# Fitting a minibinder to the loops of a rotifer Bet v I domain

The surface covered by this 93-residue helical minibinder consisted mostly of loops, bordered by a little strand and helix, and it offered proline rings, exposed backbone and lysines. It belonged to a Bet v I/Major latex protein domain-containing protein from Bdelloidea.

Target sequence: MSSDDTVGLGVRAPERINAPFDRVWAVMIDKMYNTSKYLPVHNVKTEDRSPTHVYREMTIGSDKIIKEDIYLDKDSGTIRCDVIGADEIHFNKFHKNADEQVLEYWMENSKGERIPWNAPKSVVLKAMKITKEMAEKETD

Starting binder: GKLSLEEAKKKGKKYIKKLRELQKDRPELQIIDLEAHEETLQYAFKEGGKALDALKNKLENAVAEAAIVEDPKLKKAAKEFVEFLKRFVKMLQ

Predicted starting complex, target first:
């Protein structure tokens, strides 16, 4: 089994989040609805479709509008964002095992194959740090 | 005015050099992925319009990077680089 098959196929947070899973999950949900607190985006609009399905629209980069169908799986700690009109799916997972406690972001195509992460790592890592800080704030 | 390919090469190298100098002495300022931008610029200099989608992607990245820069000098230089990338994208369209 080769670890080289997964190198460069996502961004894993360098630091643990020292907070209960329910607090981390609540912050991940806050990020879904209030994305501009975590990422340099604007005009974030959401529509709840079901308890586990949210539509989101937002503007990123120079003026790119991104539309997503977002699916929530609390049991696995996973938020799946299907980009409408593109062959890319963004996954946001909190690895909640006691020996992990880290966030991971990665991308897949519609065939379920991991594809290279092409967003700026510094932006993603800052969002992960904000998530950690928000989750840990209520602990202390 | 209009941006020529030769002018784009000169300006692109100058902007990358300026950003590199502003980031090199302060590890906390390693916000802009200069290696990725330089690679994409070289591709665009060589292949022109074939690199348009790659250049558009790096423009989006540069806007996001500039938005999270806190250092005023680096932020100003990052915004100037964004404006250059916008002009280069327009030239290739």

The binder's third helix supplied most of the starting interface. Its Glu60 and Val63 lay against target Gly61, its Asn61 and Glu65 against target Pro120, and its Ala67 and Ile68 against target Pro40. Each step mutated the best design so far, called the reference. All structures and changes in binding here were predicted, not measured.

## Step 1: K73E

Against the reference, K73E likely tied on predicted binding. Neither lysine nor glutamate made a lasting target contact from this position in helix 4, which probably explains why the charge reversal mattered so little. The starting design remained the reference.

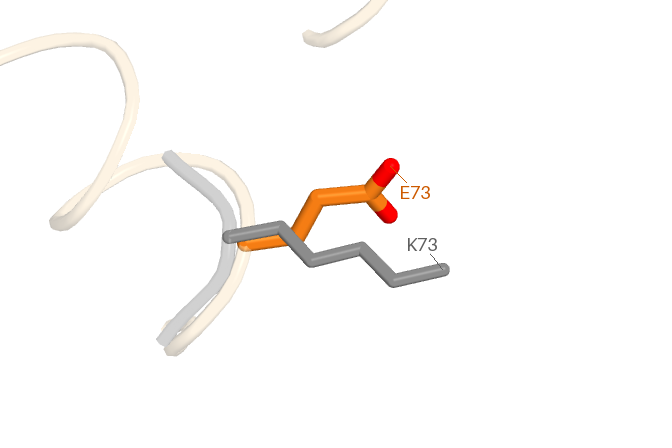
K73E, with the old side chain gray and the new one orange; target residues, blue elsewhere, are too distant to appear. Dashes in these pictures mark polar contacts in a single prediction; a bond that most other predictions lack is treated as absent in the text.

## Step 2: G12A and N61I

As a result of G12A and N61I, much of the predicted affinity was lost, and both were dropped. Binder Gly12, in helix 1, had no steady target contact, whereas Asn61 had hydrogen-bonded to the backbone of target Asn118 and rested against Pro120. The variant could not be placed reliably. Isoleucine's side chain cannot make that bond, but the alanine might also have disturbed the fold.

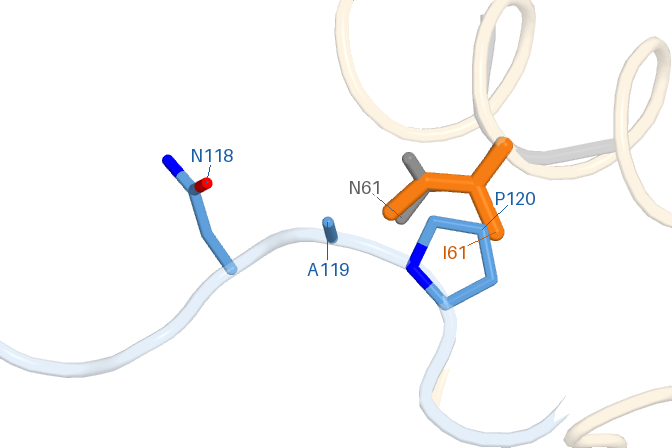
N61I laid onto the reference pose, beside target Asn118, Ala119 and Pro120.

## Step 3: L59E and E65I

Together, L59E and E65I pushed computed binding sharply downward, and neither was kept. Binder Leu59 had no consistent partner, while Glu65 had leaned on target Pro120. With no dependable model of the new complex, the cause stayed open: either an extra negative charge or a branched side chain beside the proline could have been responsible.

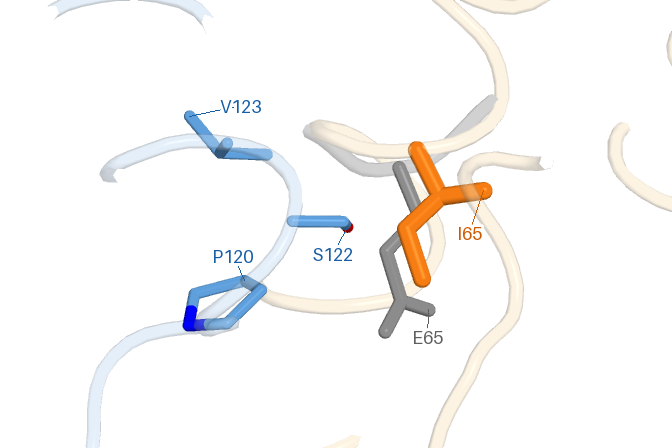
E65I on the reference pose, near target Pro120, Ser122 and Val123.

## Step 4: E70Y

Compared with the reference, the binder carrying E70Y showed a large loss of predicted affinity and was set aside. Glu70, in the loop after helix 3, had formed a salt bridge with target Lys126. The variant's position was uncertain, but neutral tyrosine cannot preserve that pairing, and its ring may have been awkward to accommodate.

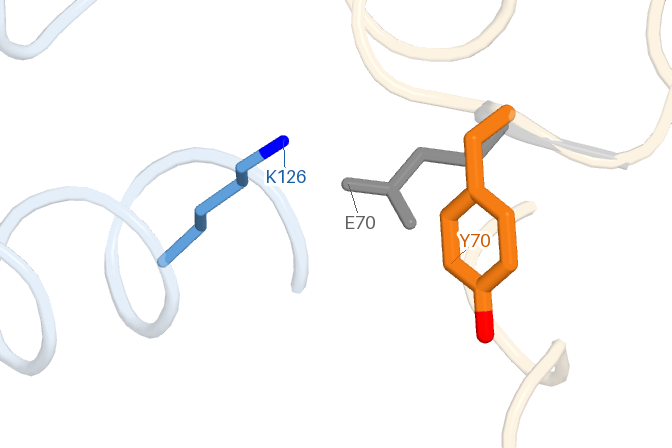
E70Y superimposed on the reference pose, with target Lys126.

## Step 5: E60M and I68S

Following E60M and I68S, the target was expected to be bound far more weakly, so the reference stood. Binder Glu60 had paired with target Lys64, and Ile68 had nestled among target Pro40, Ser122, Val123 and Lys126. No convincing complex emerged. The pair removed both a charge and a broad nonpolar contact, and their costs could not be separated.

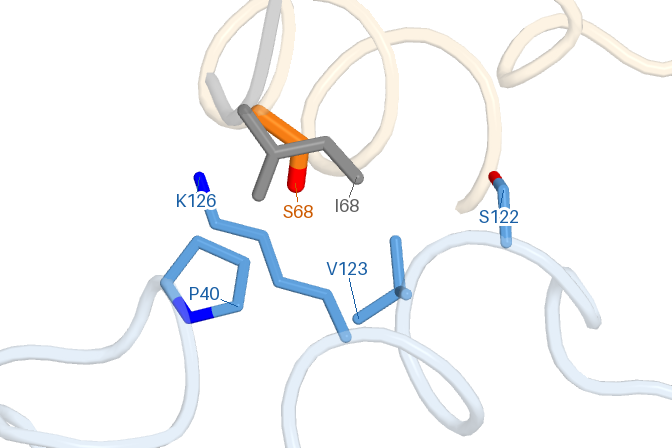
I68S on the reference pose, among target Pro40, Ser122, Val123 and Lys126.

## Step 6: I68D

I68D lost heavily to the reference on predicted binding and was discarded. Here the change at position 68 alone left the binder without a reliable placement. Even with target Lys126 nearby, a short, charged side chain was presumably a poor cover for nonpolar Pro40 and Val123, and serine may have had a similar difficulty.

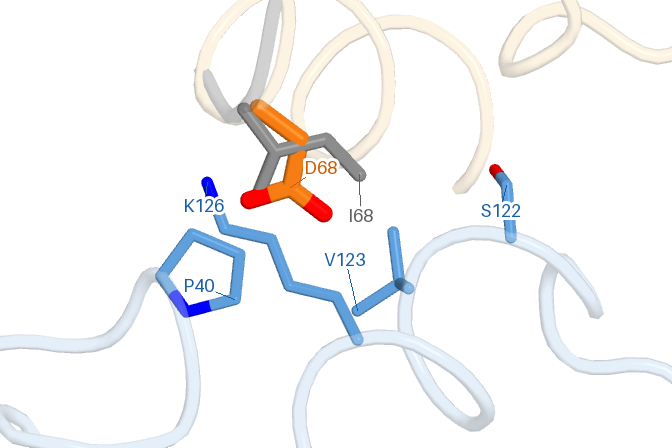
I68D laid onto the reference pose, facing target Pro40, Ser122, Val123 and Lys126.

## Step 7: L59Y and E60D

With L59Y and E60D, predicted affinity was gained, and this variant became the reference. Binder Tyr59 hydrogen-bonded to target Ser62, where leucine had made no steady contact. The shorter Asp60 gave up the salt bridge and only grazed target Gly61 and Lys64. The new bond may have outweighed that loss, although neither mutation was tested alone.

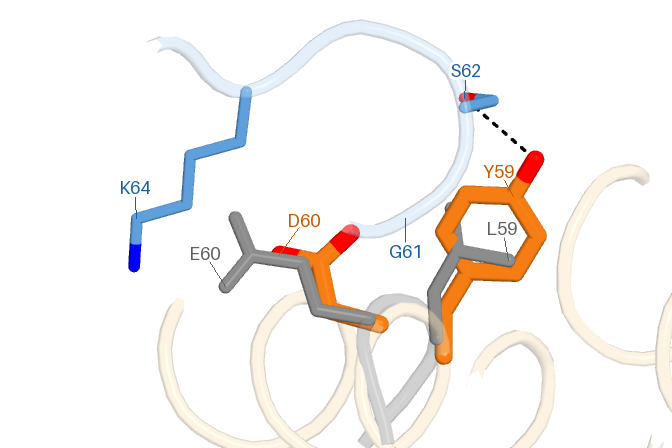
L59Y and E60D beside target Gly61, Ser62 and Lys64.

## Step 8: I31M and Y59M

I31M and Y59M drove modelled binding steeply downward and were not retained. Binder Ile31, in a loop, had touched target Ser122 and hydrogen-bonded to it through its own backbone. The variant gave no trustworthy arrangement. Methionine might have shifted that loop, and at position 59 it lacked the hydroxyl that had reached target Ser62.

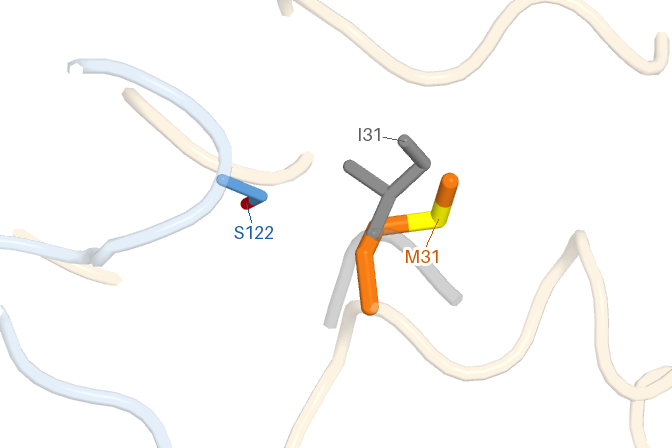
I31M next to target Ser122.

## Step 9: E65W

Relative to the reference, the E65W binder showed a large drop in computed affinity and was rejected. Glutamate had lain against target Pro120, whereas the tryptophan variant found no well-defined seat. A bulky indole probably could not replace a flexible chain able to touch the proline while keeping its charged tip in water.

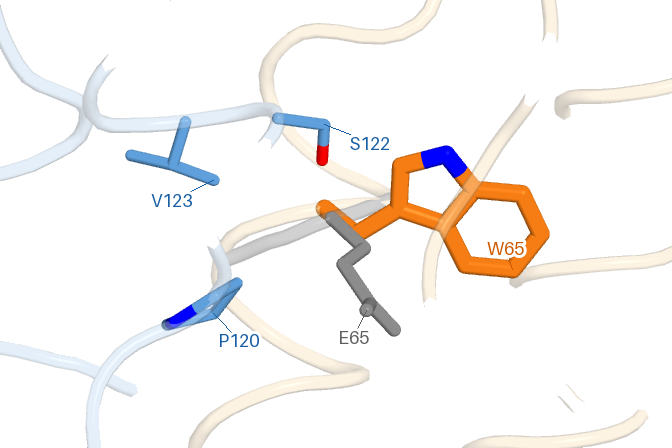
E65W on the reference pose, with target Pro120, Ser122 and Val123.

## Step 10: Y59Q

After Y59Q, the target was predicted to be bound about as well as before. Glutamine preserved the hydrogen bond to target Ser62, and binder Asp60 gained one to that serine's backbone. The aromatic ring therefore seemed dispensable, but the extra bond brought no clear benefit, and Tyr59 stayed.

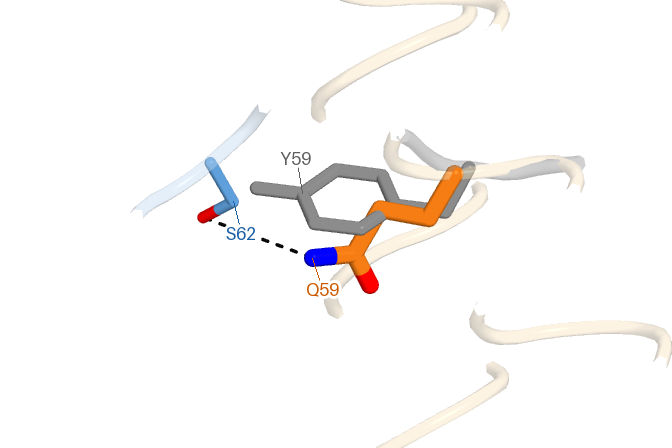
Y59Q alongside target Ser62.

## Step 11: Y59R

Y59R beat the reference on predicted binding and was carried forward. Arginine rested against target Ser62 in place of tyrosine's hydrogen bond, while binder Asp60 bonded to the serine's backbone. That bond had also appeared with glutamine, so it hardly explained the gain alone. Attraction to nearby target Asp63 may have helped, though no salt bridge was seen.

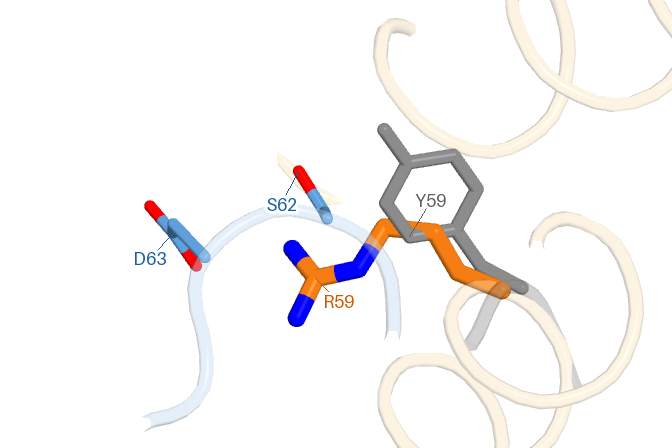
Y59R near target Ser62 and Asp63.

## Step 12: N61L

N61L cost a great deal of predicted affinity, so asparagine was kept. Leucine is similar in size but has no amide to offer the backbone of target Asn118, and the binder no longer settled convincingly by Pro120. This suggested a need for the hydrogen bond, consistent with the earlier pair containing N61I.

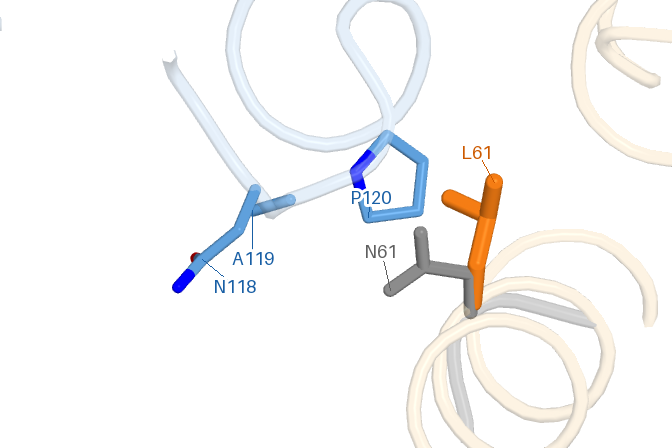
N61L superimposed on the reference pose, by target Asn118, Ala119 and Pro120.

## Step 13: V63T

V63T moved computed binding downward and was dropped. Threonine still touched target Gly61, but binder Arg59 lost its contact with Ser62, and Asp60 lost both its Gly61 contact and its bond to the Ser62 backbone. Exchanging a methyl for a hydroxyl apparently loosened the neighbouring contacts along this target loop.

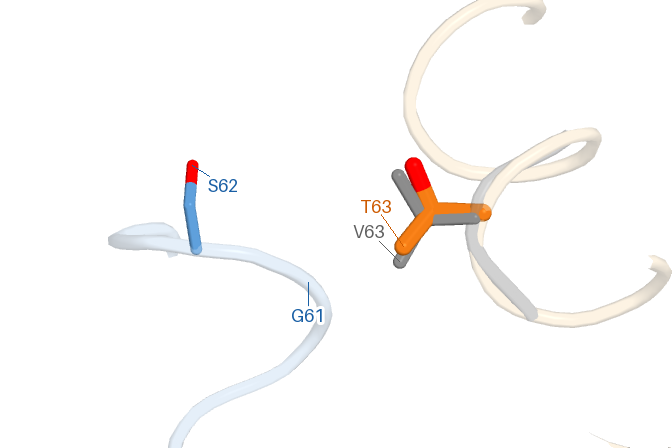
V63T opposite target Gly61 and Ser62.

## Step 14: E65L

Compared with the reference, the binder carrying E65L showed far lower predicted affinity and was not kept. No reliable model showed what replaced glutamate's contact with target Pro120. Leucine suits helices and is much smaller than tryptophan, so lost charge or polarity seemed the best common explanation for all three hydrophobic replacements here.

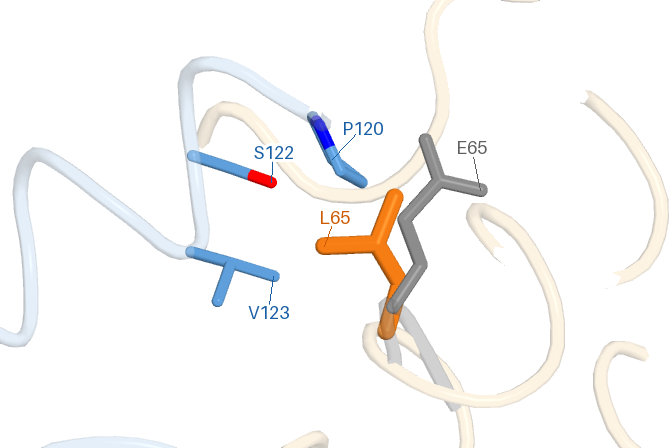
E65L laid onto the reference pose, near target Pro120, Ser122 and Val123.

## Step 15: R59L and A64M

Following R59L and A64M, the target was expected to be bound more tightly, and both entered the reference. Binder Ala64 had only brushed target Pro40, Pro120 and Val123, whereas methionine packed against both prolines. Leu59 maintained contact with target Ser62, and Asp60 gained contact with target Lys64. Filling the space between the prolines was a plausible cause, but A64M was never tested alone.

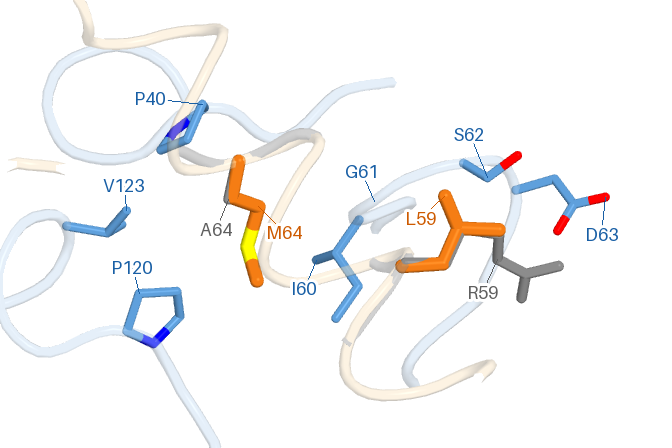
R59L and A64M with target residues including Pro40, Ser62, Pro120 and Val123.

## Step 16: N61L and M64I

Against the reference, N61L with M64I lost by a wide margin on predicted binding, and neither was adopted. The pair replaced the amide bonded to target Asn118 and the methionine spanning Pro40 and Pro120, leaving no credible placement. Since N61L alone had already been very costly, this said little about isoleucine at position 64.

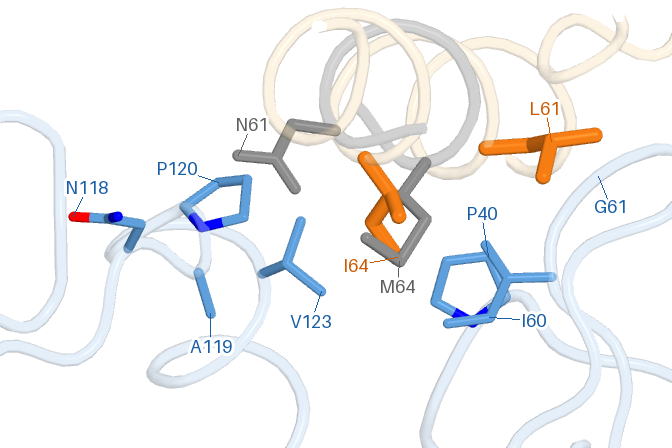
N61L and M64I with target residues including Pro40, Asn118 and Pro120.

## The resulting design and what the target wants

The best design came from step 15: GKLSLEEAKKKGKKYIKKLRELQKDRPELQIIDLEAHEETLQYAFKEGGKALDALKNKLDNAVMEAAIVEDPKLKKAAKEFVEFLKRFVKMLQ

It differed from the start only by E60D and A64M, since position 59 had returned to leucine. Its interface was modelled with confidence, and its predicted binding was far better than the start's.

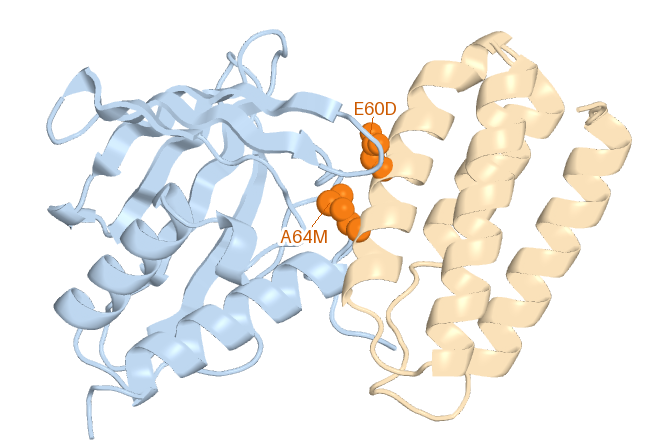
The final complex, with the target pale blue, the binder pale orange and side chains that differ from the start as orange spheres.

The predictions favored a helix presenting nonpolar side chains to the target's prolines: Met64 across Pro40 and Pro120, Ala67 on Pro40, and Ile68 between Pro40 and the target helix bearing Val123. Along the target's Gly61 and Ser62, they favored nonpolar Val63 beside Asp60, which hydrogen-bonded to the backbone. Binder position 59 accepted varied chemistry, with arginine ahead of tyrosine and glutamine level with tyrosine, while binder Ile31 held target Ser122 from a loop.

The predictions also favored keeping three polar binder residues: Asn61 for the backbone of target Asn118, Glu65 beside Pro120, and Glu70, although its salt bridge to Lys126 was absent from the final model. The changes to avoid were hydrophobic replacements at 61 or 65, tyrosine at 70, aspartate at 68 and threonine at 63.